Target, an acyl carrier protein from Acidobacteriota: MPPSILDQVRLIASDVFAYQADRIDTTSSPQTIESWDSVQHLNLVLALEDRFQVQLSPEDIERMQTIGDIANLLATKLKTISG

Starting design, a 94-residue minibinder: SEEEEARREAILRLRLRQLDLLARQLKWFIENGEGYERQIRAIMFEVRELIAVAEEEEEEDEDESEEERALRRRLLEYARRLLEEARAALAAAQ

A model of the two together, with the target as the first chain:
């Protein structure tokens, strides 16, 4: 069963922030994840670009306020045909 | 130790990738004209923070390897150049 975009984002964020994946949901944000500061935000963008093979624009990056926002943004940029 | 040294080098390489991302964003903001001064200043803040951390590490790192020194030097050169580009863009917009 292929992992959802959301599940993949949760695992990447878990790795970048050193935060348990099962505590990350669509409402998770810099306000709920202590380690999600500006530096780690840059690291998250880099990891997402690498994993999903996309380039995130400055406008995209500004819209990345929650894990849910990120998952929705990536879904828009990608077709979910295969894994 | 070799493990600690490799970890410090990996961190420096990550910071260089962060600078590449900031450079892409800066280039986009500059190319897309007026109205992005706030975003350019935010990039400058992040770049200055990277410089400050690197300069502090340079002063405090007793066990710096040759590779670590080279990466830090490259980081500082790149960051300072990016900062000058951002300053020039803001001056031209005034």
């Amino acid at each position: 069963m292929p992992p959802s975009i959301l599940d993949q984002v949760r695992l990447i964020a878990s790795d970048v922030f050193a935060y348990q994946a099962d505590r990350i949901d669509t409402t998770s944000s810099p306000q709920t994840i202590e380690s999600w500061d500006s530096v780690q935000h840059l690291n998250l963008v880099l990891a997402l670009e690498d994993r999903f093979q996309v380039q995130l624009s400055p406008e995209d990056i500004e819209r990345m306020q929650t894990i849910g926002d990120i998952a929705n943004l990536l879904a828009t940029k990608l077709k979910t045909i295969s894994g | 130790s070799e493990e600690e040294e490799a970890r410090r080098e990996a961190i420096l390489r990550l910071r260089l990738r962060q600078l590449d991302l900031l450079a892409r964003q800066l280039k986009w903001f500059i190319e897309n004209g007026e109205g992005y001064e706030r975003q350019i200043r935010a990039i400058m803040f992040e770049v200055r923070e990277l410089i400050a951390v690197a300069e502090e590490e340079e002063e405090e790192d007793e066990d710096e390897s040759e590779e670590e020194r080279a990466l830090r030097r490259r980081l500082l050169e790149y960051a300072r150049r990016l900062l000058e580009e951002a300053r020039a863009a803001l001056a031209a917009a005034q």

The site is mostly helical. A hydrophobic patch formed by the target's Leu42, Val45 and Leu46 lies near Pro58 and Ile61, bordered by polar Ser38 and Asn43 and acidic Glu49, Asp50, Glu59 and Glu62. The binder lays its first helix across this surface, while its second reaches Ser38 and Glu62. All structures and binding effects here are computed, not measured.

## Round 1: position 18

Binder Gln18 packs against the target's Leu42 and hydrogen-bonds to its Asn43. What follows from changing glutamine 18 to methionine?

Prediction: Binding is about the same. Methionine lies against the target's Val39, Leu42 and Asn43, so extra packing may offset the lost hydrogen bond. The starting design remains the working design.

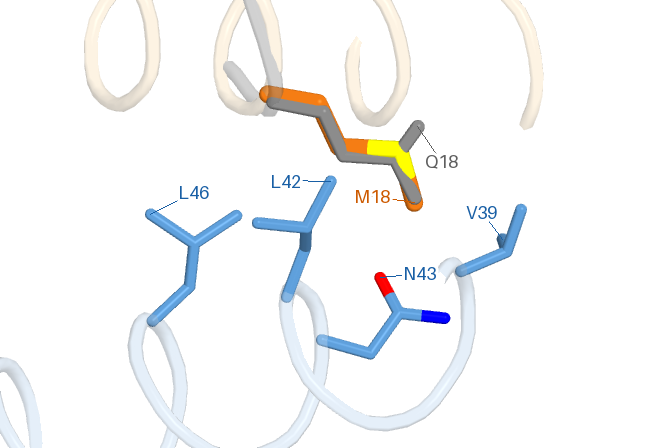
Glutamine 18 to methionine beside the target's Val39, Leu42, Asn43 and Leu46, with the old side chain gray, the new one orange and target residues blue. Each close-up shows one of several predicted models, with close polar atoms joined by dashes; a bond that most other predictions lack is treated as absent in the text.

## Round 2: positions 32 and 46

Binder Asn32 has no steady target contact, and Glu46, on the second helix, hydrogen-bonds to the target's Ser38. How do asparagine 32 to arginine and glutamate 46 to aspartate fare?

Prediction: The pair is predicted to improve binding and is kept. Asp46 holds the same bond with a shorter side chain, and Arg32 finds no lasting partner, so the contacts leave the gain unexplained.

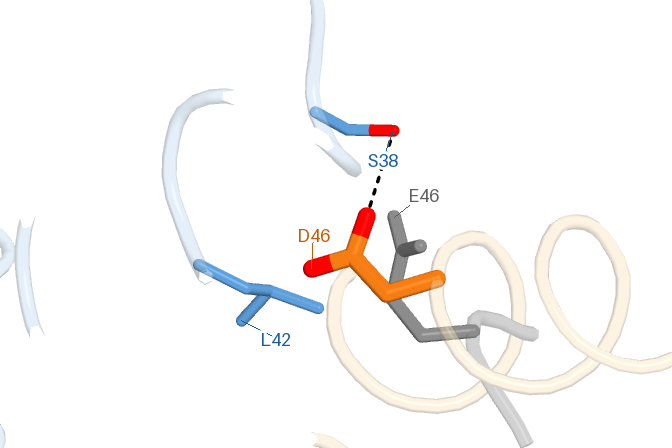
Glutamate 46 to aspartate, with the target's Ser38 and Leu42.

## Round 3: positions 21 and 22

Binder Leu21 rests on the target's Leu42, Val45 and Leu46, and Leu22 also meets Leu42. What about leucine 21 to proline with leucine 22 to phenylalanine?

Prediction: This variant is predicted to bind far worse, with no reliable placement on the target. Proline may disrupt the first helix, and phenylalanine may crowd the patch. Both leucines stay.

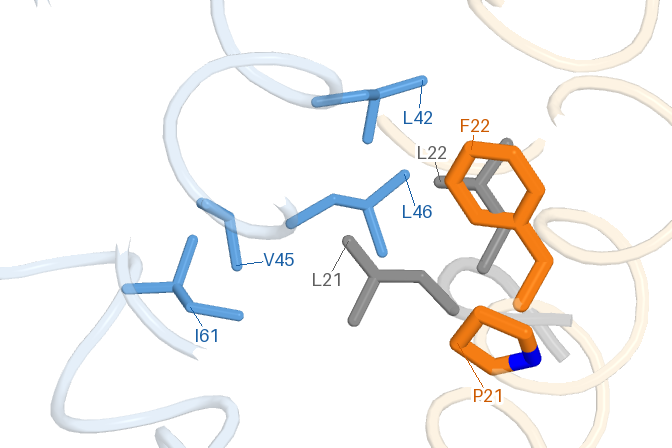
Leucine 21 to proline and leucine 22 to phenylalanine, overlaid on the earlier pose near the target's Leu42, Val45, Leu46 and Ile61.

## Round 4: positions 17, 45 and 49

Binder Arg17 forms a salt bridge with the target's Asp50. Binder Phe45 and Glu49 graze the target's Ser38, the latter also its Val39. What comes of arginine 17 to glutamate, phenylalanine 45 to leucine and glutamate 49 to glutamine?

Prediction: Together they are predicted to impair binding severely and are dropped. The binding mode becomes uncertain. Repulsion between Glu17 and the target's Asp50 is a plausible cause, though the other replacements may contribute.

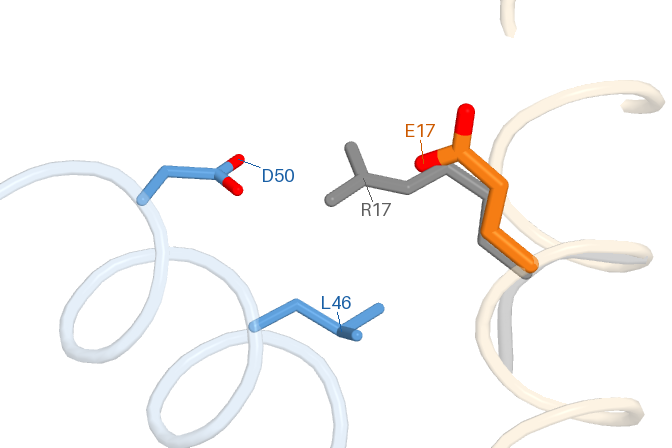
Arginine 17 to glutamate, superimposed on the earlier pose beside the target's Leu46 and Asp50.

## Round 5: positions 25 and 29

On the first helix, Gln25 contacts the target's Pro58 and Ile61, and Phe29 sits against Pro58. What do glutamine 25 to methionine and phenylalanine 29 to tyrosine do?

Prediction: The variant is predicted to bind better and becomes the working design. Both positions keep their partners, and tyrosine adds a hydrogen bond to the target's Glu62. That bond, methionine's better match to nonpolar neighbors, or both may be responsible.

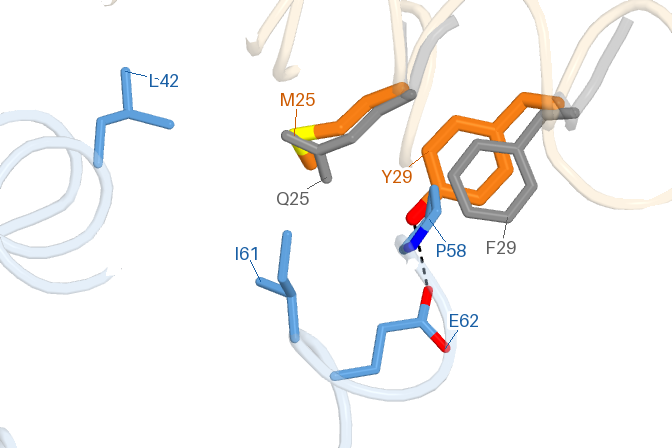
Glutamine 25 to methionine and phenylalanine 29 to tyrosine, with the target's Leu42, Pro58, Ile61 and Glu62.

## Round 6: position 21

Binder Leu21 spans the target's Leu42, Val45 and Leu46. What is the effect of leucine 21 to alanine alone?

Prediction: This single replacement is predicted to impair binding greatly, leaving no convincing docked arrangement. Alanine suits helices, so the likely problem is that its methyl group cannot cover the patch. Leucine stays.

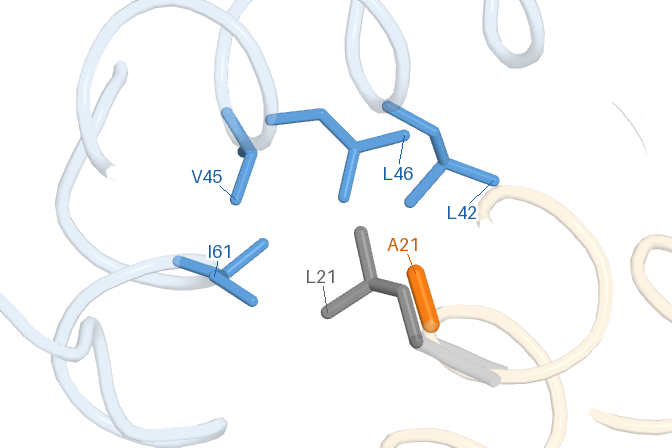
Leucine 21 to alanine, facing the target's Leu42, Val45, Leu46 and Ile61.

## Round 7: positions 29 and 39

Binder Tyr29 and Gln39 both hydrogen-bond to the target's Glu62, and Tyr29 also covers its Pro58. Where do tyrosine 29 to asparagine and glutamine 39 to asparagine lead?

Prediction: The result is predicted to bind worse and is set aside. Asn39 keeps its bond, but Asn29 leaves Pro58 and only brushes Glu62, suggesting that the ring matters. Binder Trp28 gains contact with Glu62, while Arg24 loses a hydrogen bond to the target's Leu56 backbone.

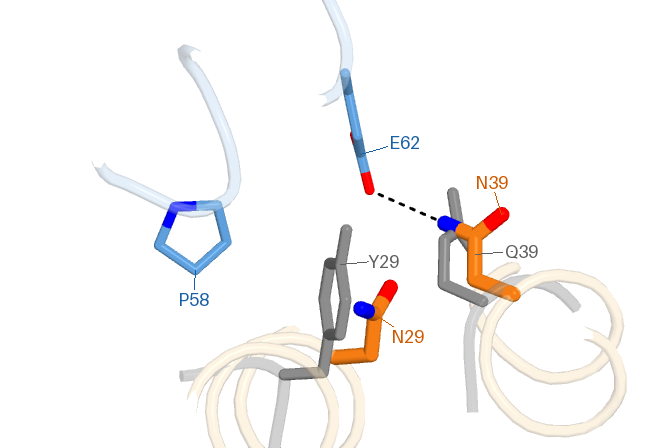
Tyrosine 29 and glutamine 39 each changed to asparagine, near the target's Pro58 and Glu62.

## Round 8: positions 14, 24 and 25

Binder Leu14 skims the target's Asn43 and Leu46, and Met25 lies on its Pro58 and Ile61. Arg24 pairs with the target's Glu49, touches Gln55 and bonds to the Leu56 backbone. How do leucine 14 to histidine, arginine 24 to lysine and methionine 25 to arginine fare?

Prediction: The trio is predicted to bind much worse, with no dependable pose, and is discarded. Lysine may not reproduce arginine's several contacts, and Arg25 would bring charge to a nonpolar spot, but their effects cannot be separated.

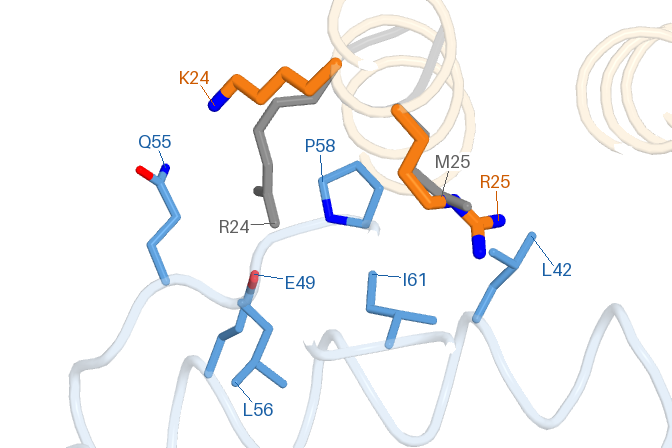
Methionine 25 to arginine and arginine 24 to lysine, overlaid on the earlier pose by the target's Leu42, Glu49, Gln55, Leu56, Pro58 and Ile61.

## Round 9: positions 14, 29 and 46

Binder Leu14 lightly touches the target's Asn43 and Leu46, Tyr29 meets its Pro58 and Glu62, and Asp46 bonds to its Ser38. What about leucine 14 to isoleucine, tyrosine 29 to phenylalanine and aspartate 46 to asparagine?

Prediction: These are predicted to impair binding sharply, and none is kept. Ile14 loses contact, Phe29 keeps Pro58 but cannot bond to Glu62, and Asn46 still bonds to Ser38. The missing hydroxyl may matter, though these modest changes hardly explain so large a drop.

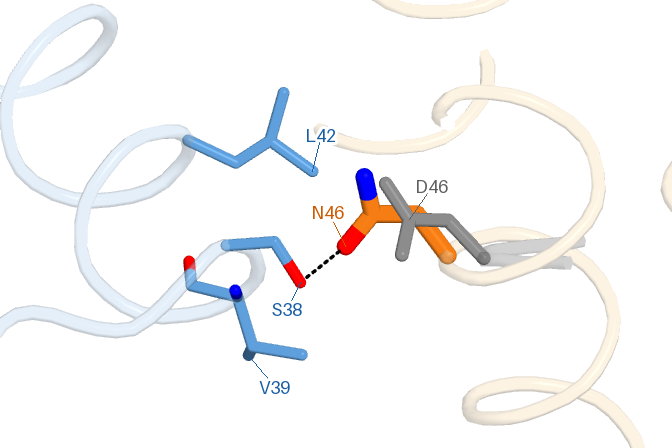
Aspartate 46 to asparagine, with the target's Ser38, Val39 and Leu42.

## Round 10: position 76

Leu76, on the binder's third helix, has no steady contact with the target. What does leucine 76 to glutamate do?

Prediction: It is predicted to improve binding and is carried forward. Glu76 makes no steady contact either, so the effect is presumably indirect. Binder Gln18 gains a hydrogen bond to the target's Val39 backbone, while Arg17 slips off the target's Leu46 and Asp46 loses its Ser38 bond, shifts that offer no clear explanation.

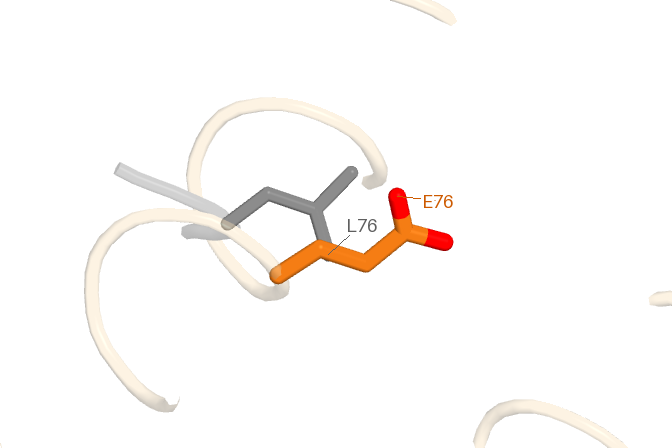
Leucine 76 to glutamate, with no target residue near enough to draw.

## Round 11: position 46

Binder Asp46 now only grazes the target's Ser38. What follows from aspartate 46 to leucine?

Prediction: With leucine the design is predicted to bind worse, so aspartate stays. Leucine packs against Ser38, but binder Gln18 loses its contacts with the target's Leu42 and Val39 backbone. A nonpolar group probably suits the serine hydroxyl poorly.

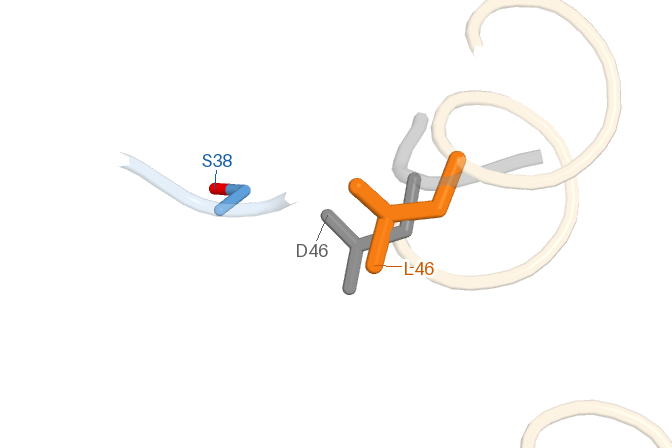
Aspartate 46 to leucine, next to the target's Ser38.

## Round 12: positions 11, 18 and 53

Binder Gln18 touches the target's Leu42 and hydrogen-bonds to its Asn43 and Val39 backbone. Binder Val53 just reaches Val39, and Ile11 has no steady partner. What comes of isoleucine 11 to threonine, glutamine 18 to valine and valine 53 to leucine?

Prediction: The combination is predicted to bind better, and all three join the working design. Val18 retains only the Leu42 contact, Thr11 and Leu53 make no steady ones, and Asp46 regains its Ser38 bond. As with methionine earlier, glutamine's hydrogen bonds appear dispensable, though no single replacement can be credited.

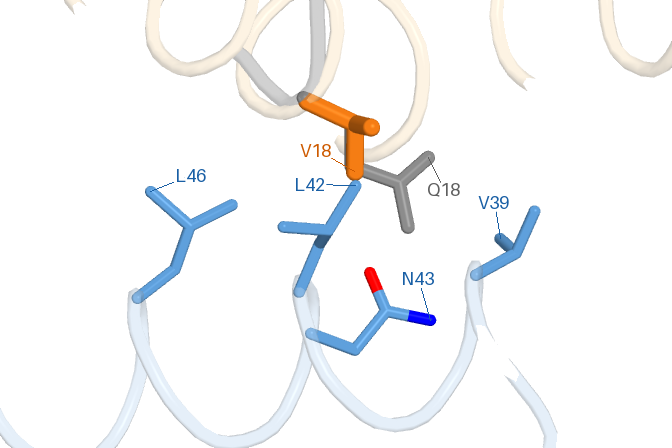
Glutamine 18 to valine, among the target's Val39, Leu42, Asn43 and Leu46.

## Round 13: positions 21, 28 and 29

Binder Leu21 occupies the target's hydrophobic patch, Trp28 lies against its Pro58 and Glu59, and Tyr29 meets its Pro58 and Glu62. How do leucine 21 to phenylalanine, tryptophan 28 to phenylalanine and tyrosine 29 to histidine fare?

Prediction: The set is predicted to impair binding heavily and is dropped. No trustworthy complex emerges. Phe21 may be too bulky for the patch, while the smaller rings may cover Pro58 less well.

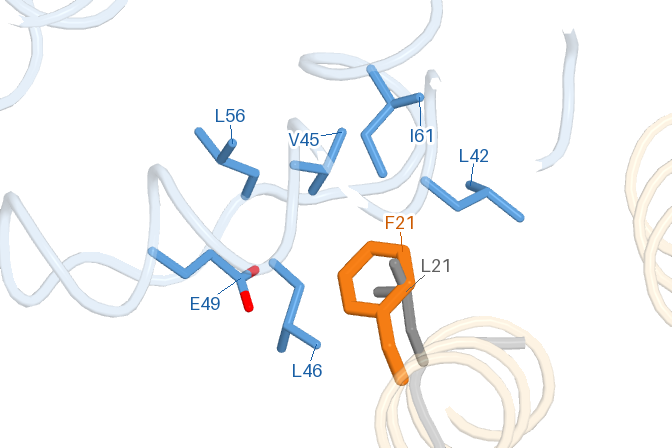
Leucine 21 to phenylalanine, with the target's Leu42, Val45, Leu46, Glu49, Leu56 and Ile61.

## Round 14: positions 14, 43 and 64

Binder Leu14 rests against the target's Asn43, while binder Ile43 and the loop residue Glu64 lack steady target contacts. What do leucine 14 to glutamine, isoleucine 43 to valine and glutamate 64 to proline do?

Prediction: They are predicted to improve binding and are adopted. Gln14 hydrogen-bonds to the target's Asn43, a natural pairing of amides. Binder Asp46 gains packing with the target's Leu42, and binder Leu50 with its Val39. Val43 and Pro64 make no steady contact but could help indirectly.

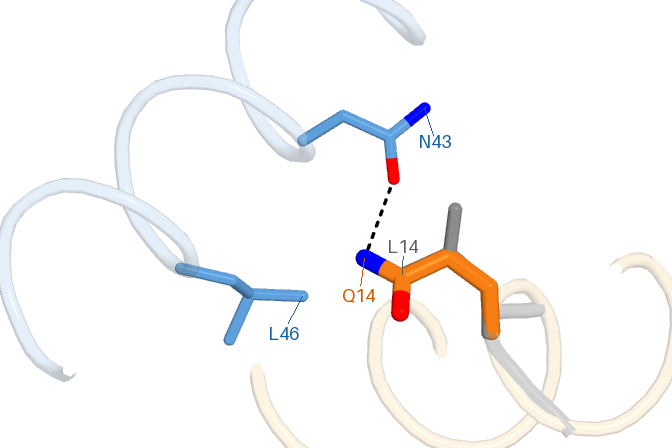
Leucine 14 to glutamine, beside the target's Asn43 and Leu46.

## Round 15: positions 8, 48 and 68

Binder Arg8, Arg48 and Glu68, one on each helix, have no lasting target contacts. What about arginine 8 to glutamate, arginine 48 to glutamate and glutamate 68 to isoleucine?

Prediction: Binding is essentially unchanged, probably because the new side chains also stay clear of the target. The working design stands.

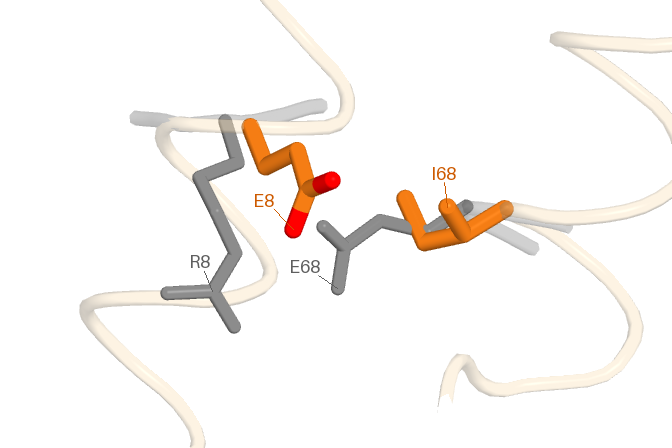
Arginine 8 to glutamate and glutamate 68 to isoleucine, with no target residue close enough to show.

## Round 16: positions 28 and 46

Binder Trp28 contacts the target's Pro58 and Glu59, and Asp46 bonds to its Ser38 and touches its Leu42. Where do tryptophan 28 to aspartate and aspartate 46 to leucine lead?

Prediction: This variant is predicted to bind far worse and is not kept. Asp28 retains only Pro58, and binder Leu46 barely reaches Ser38 and Leu42. Binder Arg32 gains a salt bridge to the target's Glu59, but Gln39 loses its Glu62 bond. Leucine was already unfavorable alone, and swapping a large ring for an acid near Glu59 probably adds to the cost.

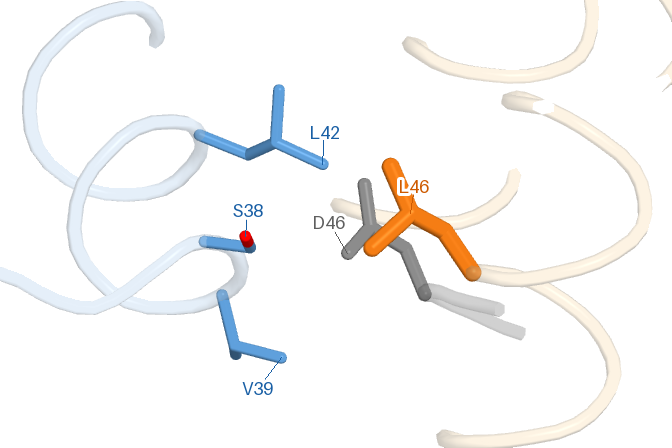
Aspartate 46 to leucine, with the target's Ser38, Val39 and Leu42.

## The resulting design

The best design overall comes from round 14 and carries the replacements of rounds 2, 5, 10, 12 and 14. It is predicted to bind far better than the start, with a confidently modelled interface.

Final sequence: SEEEEARREATLRQRLRVLDLLARMLKWYIERGEGYERQIRAVMFDVRELIALAEEEEEEDEDPSEEERALRRRLEEYARRLLEEARAALAAAQ

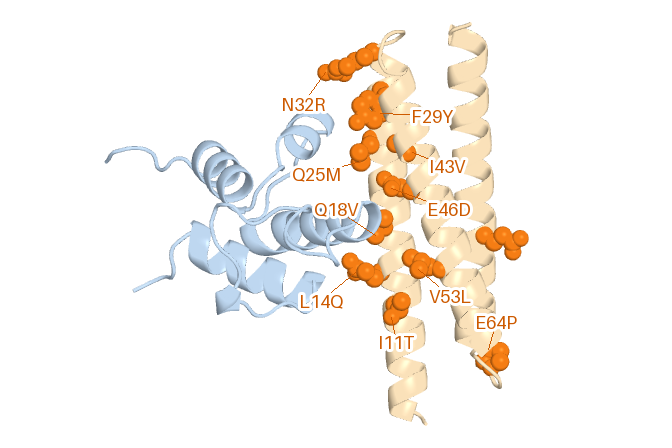
The whole final complex, with the target pale blue, the binder pale orange and side chains that differ from the start as orange spheres.

## What does this target want from a binder?

The predictions favor a helix with leucine at position 21, covering the target's Leu42, Val45 and Leu46, flanked by nonpolar Val18 and Leu22. Further along, they favor Met25 against the target's Pro58 and Ile61, and large rings, Trp28 and Tyr29, over Pro58. Tyrosine's bond to Glu62 is absent from the final model, so its importance is uncertain.

Around this core, the favored binder meets the target's Asp50 with Arg17, its Glu49 and Leu56 backbone with Arg24, its Asn43 with Gln14, its Glu62 with Gln39 and its Ser38 with Asp46. Binder Leu50 adds nonpolar contact with the target's Val39.

The clearest things to avoid, each tested alone, are alanine at binder position 21 and leucine at 46. Grouped replacements also argue, less firmly, against proline or phenylalanine at 21, acids at 17 or 28, lysine at 24, arginine at 25 and smaller side chains at 29.